# Edits to a minibinder against a Parabacteroides DUF669 domain-containing protein

The target was a DUF669 domain-containing protein from Parabacteroides.

Target sequence: MAKNKSKQNQFQLLSPEKYIRLKARNLPIEVCYVSDDWKDERGAVAEVIVVRRHAGGNYTFGVYVVDTLCLGVKHSVYRFNVPPDEYDDFVERTATDCGIKISYNEAHNFIYGAIAFAEEFGIKPDKSFALTQYILEEDTEEIPLIEYKYGRGGRPHLVAETSLEASKYIPILEESTGGDFGLEILEDRDVFDDDEFDDDEFDDEYDEEDNKTM

Starting binder sequence: MERELEEFLELLRTAELPSSVLAPVRAILEALRRRYGDGPFTLEGDVNRDERPDPDGDGRPEIVTYRFTATFRNGDEEHTRTFEVIQRRRADDE

This is the structural model for those sequences.
């Protein structure tokens, strides 16, 4: 390593993941959104968006897919340091289905209540939450408790959209509950679905982070 | 395990169960076999349709409930489990 000062003066930035783990909780929470059907006891899934604002005017936010009947955080994604124009486009696109403003305490308790319910039955949050939880505040007693209803009749109720989902969770629920769980599936499609997806990517439809790896 | 699953699928196909019901029934039976042993089992099923509501007027109920009773034998022990699979109608744009 040479002592070439002009070539060695490099600008150092935290990766998005390191920033989220170490610094994102220092950013003020700007707003939280939730999907229109979030308290519908017949529905399984609600979306929650938690938005933090950087001092320079950019935004970092998490989107949490919350299964209130069984799975807790089923999936989550983040966007890091998004310029205001891209952020405004995102909000405008999601406002139709996910435009109800809620307080952070409501969002926090809704997400963590769903996680706690799922964990009673041996179901942990999706692995994506390991990072996106750092967009949320730490789950401590300082956050006022708000209780929501989870499950159906106090039981976990699995709504499986695919046979893969059913195969993954049914064994867990059988072991943890001894069969005391509800099971619901969607009606068959009229076509062969196996060939239509082309792609078995893990999260290719609603958790896309377009500007990360390219 | 694969031969027993194949015989099970043939039984369910003969009963004209939807394919979306077969996967969860298989998953439940596999879990029950891990719990009670992989000896012989019998499966009986019943369909209880709830035809309210029928929003399109096309004869497709919103909810169909399939009930199953599986009996597992492990030596002298016998275990009977009843379980349900609820099939919900898809929305029109699905």
């Amino acid at each position: 390593m040479a002592k070439n000062k002009s070539k060695q003066n490099q600008f150092q930035l935290l990766s998005p993941e390191k920033y989220i783990r170490l610094k994102a909780r220092n950013l003020p929470i700007e707003v939280c959104y939730v999907s229109d059907d979030w308290k519908d006891e017949r529905g399984a899934v609600a979306e929650v968006i938690v938005v933090r604002r950087h001092a320079g005017g950019n935004y970092t936010f998490g989107v949490y897919v919350v299964d209130t009947l069984c799975l807790g955080v089923k999936h989550s994604v983040y966007r890091f340091n998004v310029p205001p124009d891209e952020y405004d486009d995102f909000v405008e696109r999601t406002a139709t289905d996910c435009g109800i403003k809620i307080s952070y305490n409501e969002a926090h308790n809704f997400i963590y209540g769903a996680i706690a319910f799922a964990e009673e039955f041996g179901i942990k949050p999706d692995k994506s939450f390991a990072l996106t939880q750092y967009i949320l505040e730490e789950d401590t007693e300082e956050i006022p408790l708000i209780e929501y209803k989870y499950g159906r009749g106090g039981r976990p109720h699995l709504v499986a959209e695919t046979s893969l989902e059913a195969s993954k969770y049914i064994p867990i629920l059988e072991e943890s509950t001894g069969g005391d769980f509800g099971l619901e599936i969607l009606e068959d499609r009229d076509v062969f679905d196996d060939d239509e997806f082309d792609d078995d990517e893990f999260d290719d439809e609603y958790d896309e982070e377009d500007n990360k790896t390219m | 395990m694969e031969r027993e699953l194949e015989e099970f699928l043939e039984l369910l196909r003969t009963a004209e169960l939807p394919s979306s019901v077969l996967a969860p029934v298989r998953a439940i039976l596999e879990a029950l076999r891990r719990r009670y042993g992989d000896g012989p089992f019998t499966l009986e099923g019943d369909v209880n349709r709830d035809e309210r509501p029928d929003p399109d007027g096309d004869g497709r109920p919103e909810i169909v409930t399939y009930r199953f009773t599986a009996t597992f034998r492990n030596g002298d022990e016998e275990h009977t489990r009843t379980f349900e699979v609820i099939q919900r109608r898809r929305a029109d744009d699905e």

All structures and changes in binding described here were computed, and none was measured.

## R35L

In the starting design, binder R35 on helix 2 formed a hydrogen bond with the backbone of target E174. Replacing it with leucine was computed to be strongly unfavorable, and the starting design remained the current lead. The variant could not be placed on the target with confidence, so its contacts are unknown. Leucine has no side-chain hydrogen-bond donor and no charge, which suggests that this acidic site depended on arginine's polar tip.

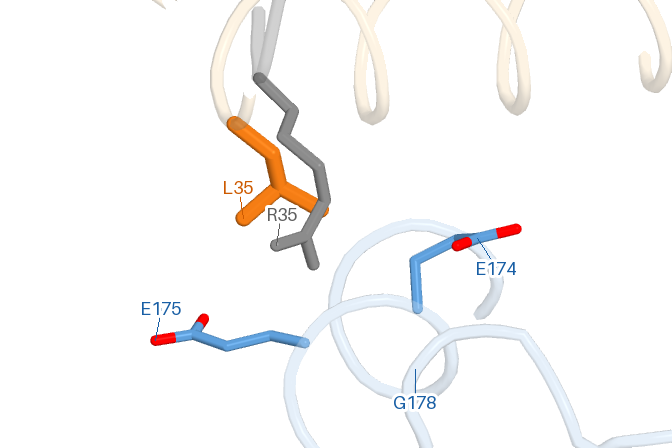
R35L near target E174, E175 and G178, with the old side chain in gray, the new one in orange and target residues in blue. Here and below, any dashes link polar atoms that lie close in one sampled model; the text follows the consensus of the predictions, so the two can differ.

## P24V

Binder P24, also on helix 2, only grazed target A166, I170, L183 and I185. The P24V variant ranked level with the current lead and was not kept. Valine packed against target L183 and binder S20 gained contact with target I185, but binder V21 and V85 lost I185, and binder A23 lost target S163. Packing seems to have been redistributed without a net gain.

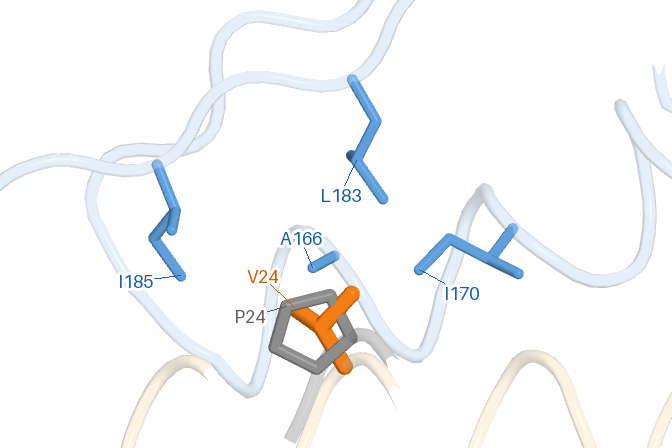
P24V with target A166, I170, L183 and I185.

## E94Q

The E94Q edit removed the side-chain charge from the binder's last residue, which had no persistent contact with the target. It was computed to be neutral and was set aside. Glutamine made no lasting contact either, so this charge probably contributed little.

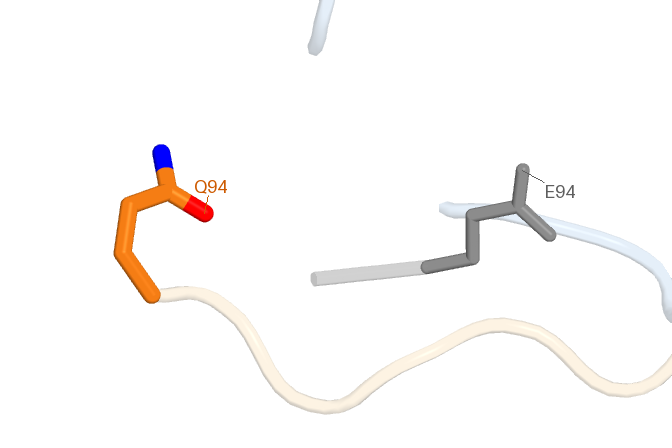
E94Q, with the old binder superposed on the new pose and no target residue near enough to draw.

## E84W

Binder E84, on strand 3, lay in marginal contact with target L183 and was changed to tryptophan. This variant ranked lower than the current lead and was dropped. Despite its size, tryptophan also only brushed L183. The contacts do not explain the decline, although a bulky aromatic ring with little to bury itself against may have suited the position poorly.

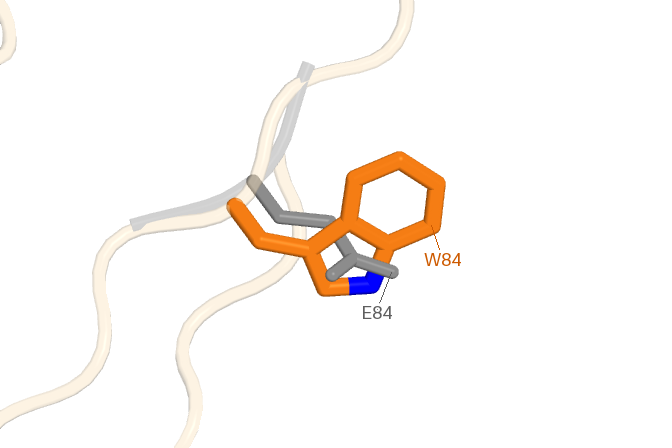
E84W after overlaying the old binder on the new pose, with no target residue within drawing range.

## E16G

Binder E16 sat in a loop ahead of helix 2, with no regular partner on the target. Its replacement by glycine was computed to be favorable, and the variant became the current lead. Glycine had no such partner either, so direct contacts do not account for the gain. Greater backbone freedom, or less negative charge facing a target with a very acidic tail, may have helped.

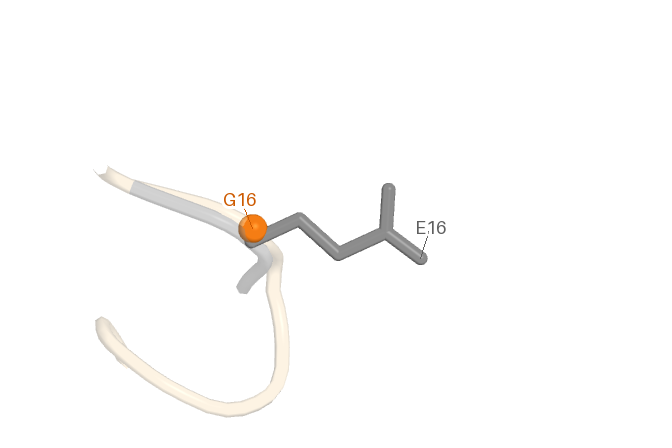
E16G, with no target residue close enough to be shown.

## A27F

On the E16G background, binder A27, a helix 2 residue that packed against target I170, was enlarged to phenylalanine. The ranking was essentially unchanged, and alanine was retained. The ring reached target A166 and S167 as well as I170. This face of the target helix evidently had room for a large side chain, but covering more of it brought no predicted benefit.

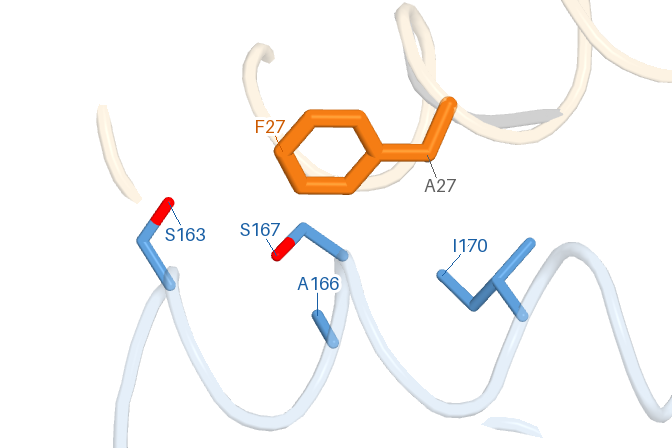
A27F with target S163, A166, S167 and I170, the old binder overlaid on the new pose.

## Q87L

Binder Q87, on strand 3, rested against target I185 and E187, between binder residues that paired with the target strand through their backbones. With leucine here the design ranked higher, and the current lead now carried both E16G and Q87L.

Leucine packed on the same target residues, but the pose shifted. Binder S20 gained a hydrogen bond to target E187, binder A27 reached target S167, and binder V64 packed against target F192. In exchange, binder R60 lost its salt bridge to target E187, and binder R81 and R90 lost hydrogen bonds to the backbones of target G178 and E187, respectively. A nonpolar side chain probably suited I185 better than an amide, which is costly to bury, though the rearranged contacts may also have contributed.

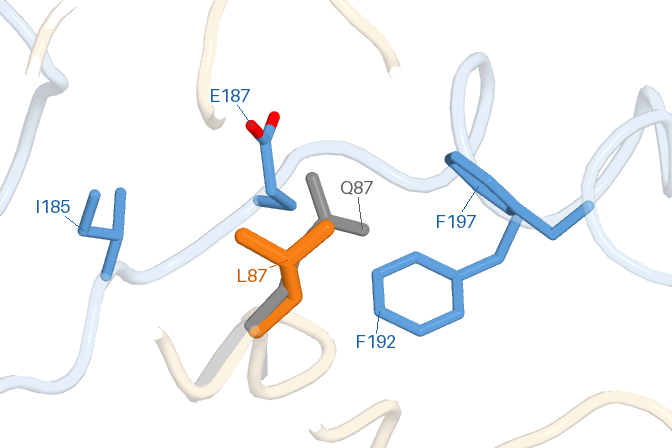
Q87L with target I185, E187, F192 and F197, the old binder superposed on the new pose.

## L11R

Binder L11, on helix 1, made glancing contact with target M214 and was replaced by arginine. The edit was computed to make little difference and was not adopted. In a shifted pose, arginine lay near target E205, Y206 and D207 but hardly engaged them. Proximity to acidic residues was apparently insufficient without a stable salt bridge.

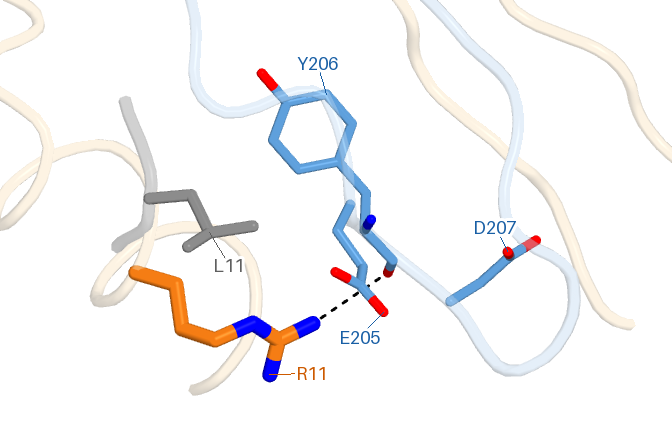
L11R with target E205, Y206 and D207, the old binder overlaid on the new pose.

## A27V

In the current lead, binder A27 packed against target S167 and I170. A valine variant ranked about equally and was not carried forward. Valine kept those contacts and added target P171, while binder P18 gained target V191. As with phenylalanine, the extra packing went unrewarded, suggesting that alanine already supplied what this site needed.

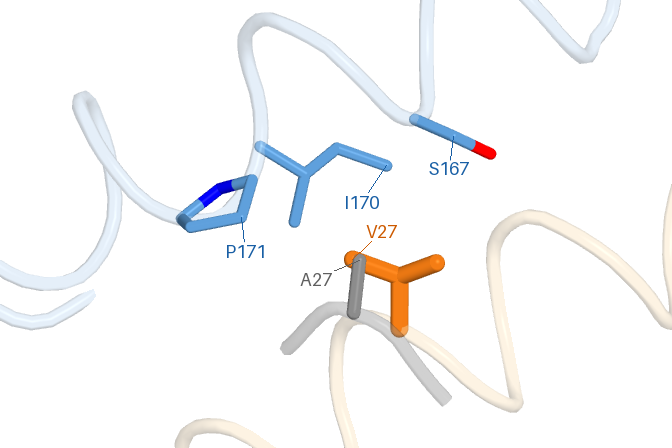
A27V with target S167, I170 and P171.

## R49I

Binder R49, on strand 1, packed against target F197 and hydrogen-bonded to its backbone. Exchanging it for isoleucine was computed to be roughly neutral, and the current lead stood. Isoleucine had no consistent target contact, and the pose moved. Binder V64 and R89 came away from target F192, and binder R90 lost a hydrogen bond to the backbone of target L186. That these losses cost so little suggests that the contacts were secondary.

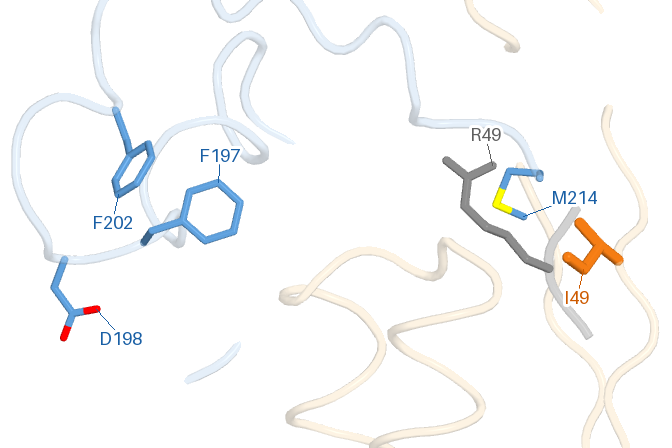
R49I with target F197, D198, F202 and M214.

## E7R

The E7R edit reversed the charge of a binder residue on helix 1 that only skimmed target M214. The variant ranked neither higher nor lower and was left aside. Arginine made slight contact with target D210 in an altered pose, where binder A15 packed against target F202 and binder G45 formed a backbone hydrogen bond with target D204. The target's acidic tail may be able to settle in several similarly favorable ways.

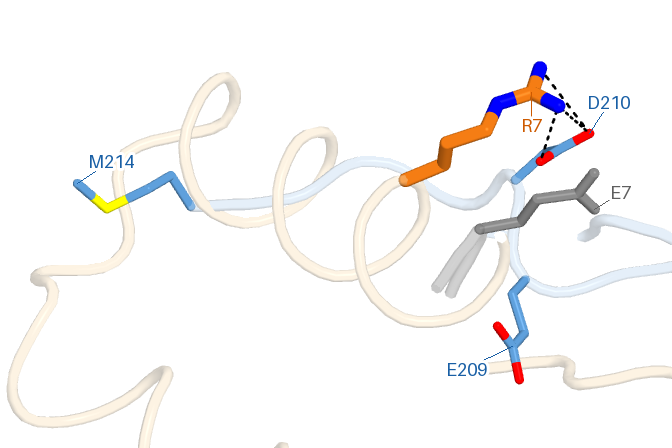
E7R with target E209, D210 and M214.

## R60F

Binder R60, in a loop, packed against target D193 and formed a salt bridge with it, but also lay near the like charge of target R189. Phenylalanine at this position left the ranking about where it was, so the current lead was unchanged. The ring still packed on D193. Loss of the salt bridge may have been offset by relief of the repulsion, or neither may have mattered much.

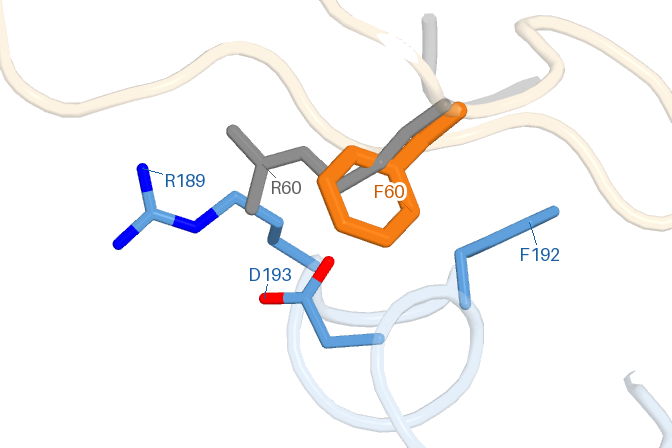
R60F with target R189, F192 and D193.

## R35Y

In the current lead, binder R35 formed a salt bridge with target E174, hydrogen-bonded to its backbone and packed against target G178. Substitution by tyrosine was computed to be unfavorable, and arginine was kept. Tyrosine held no stable target contact. Binder P18 gained packing on target V191 and binder R81 a hydrogen bond to the backbone of target G178, but these did not compensate. Taken with R35L, this suggests that the site needed arginine's reach, charge and hydrogen bonding, which a hydrocarbon chain or a phenol could not replace.

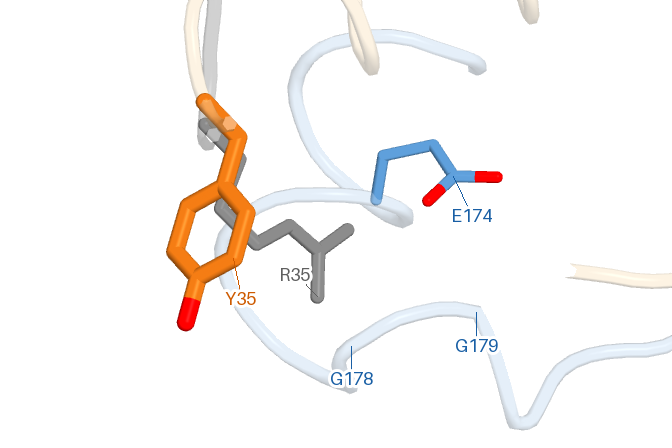
R35Y with target E174, G178 and G179.

## R60H

Binder R60, paired with target D193 and close to target R189, was next changed to histidine. This variant ranked alongside the current lead and did not replace it. The shorter, largely uncharged side chain packed against R189 and gave up D193, further suggesting that the salt bridge was dispensable.

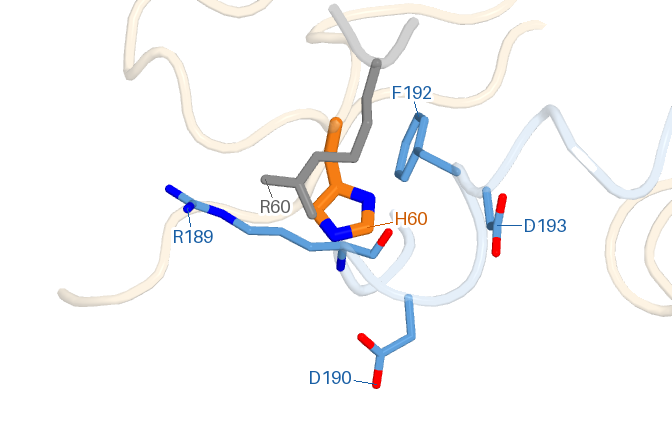
R60H with target R189, D190, F192 and D193.

## E84D

The E84D edit shortened the binder side chain that grazed target L183 while preserving its charge. No appreciable change was computed, and glutamate was retained. Aspartate remained at the fringe of L183, the pose shifted, and binder P18 picked up target V191. Since tryptophan had ranked lower, this position may prefer a modest polar side chain, although size and charge were not separated.

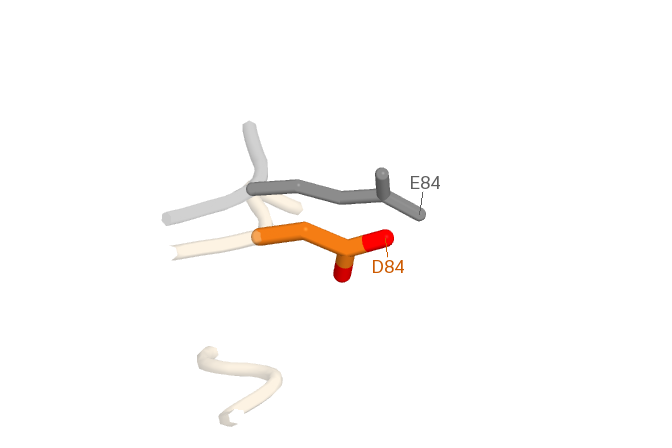
E84D, with no target residue near enough to appear.

## R60K

Lysine was substituted for binder R60, keeping a positive charge where arginine had bridged to target D193 beside target R189. The variant ranked much the same as the current lead and was not taken up. The pose shifted, and lysine found no steady partner on the target. With phenylalanine, histidine and lysine all tolerated, this position probably added little to predicted binding.

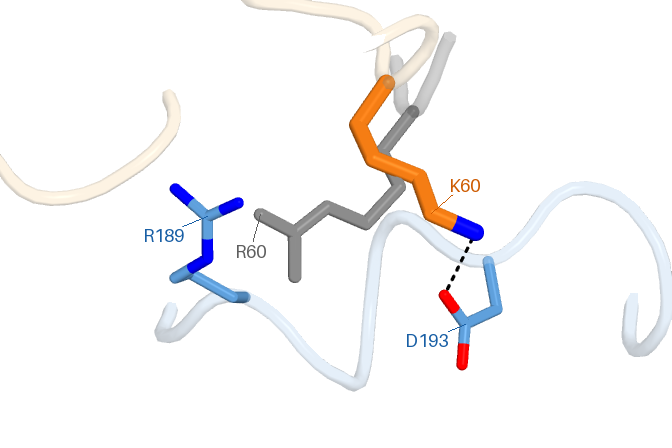
R60K with target R189 and D193.

## The best design and what the target favored

The best design carried E16G and Q87L. It ranked higher than the starting design, and its interface was predicted with confidence.

Best binder sequence: MERELEEFLELLRTAGLPSSVLAPVRAILEALRRRYGDGPFTLEGDVNRDERPDPDGDGRPEIVTYRFTATFRNGDEEHTRTFEVILRRRADDE

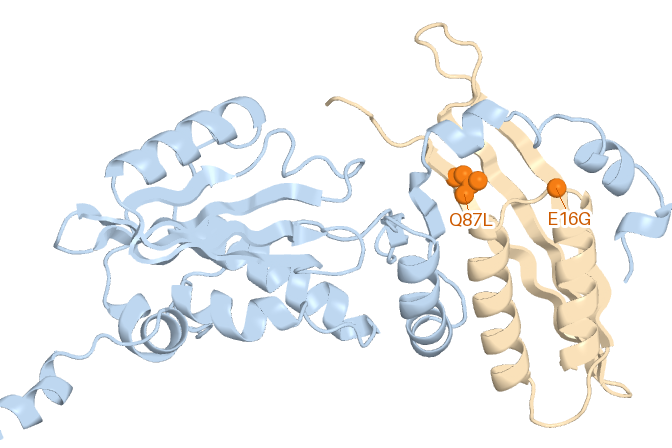
The whole final complex, with the target in pale blue, the binder in pale orange and side chains that differ from the start as orange spheres.

The predictions favored a binder that pairs with the target strand from L183 to E187. Binder I86, R88 and R90 supplied the backbone hydrogen bonds, with salt bridges from R88 to target E184 and from R90 to target E161 and D188, although these binder positions were not varied. Nonpolar side chains covered the strand, with binder V85 on target L183 and binder L87 and P24 on target I185. Leucine was preferred to glutamine at binder position 87.

Along the target helix, binder A27 and I28 packed against I170, and alanine was sufficient at position 27. Arginine at binder position 35, which joined binder R81 in engaging target E174, was the clearest requirement among the positions tested. Away from direct contact, glycine was favored over glutamate at binder position 16.

The predictions argued against leucine or tyrosine at binder position 35 and tryptophan at position 84. They gave no reward for added bulk at position 27, or for the edits at positions 7, 11, 49 and 60, which faced the target's acidic tail from R189 onward.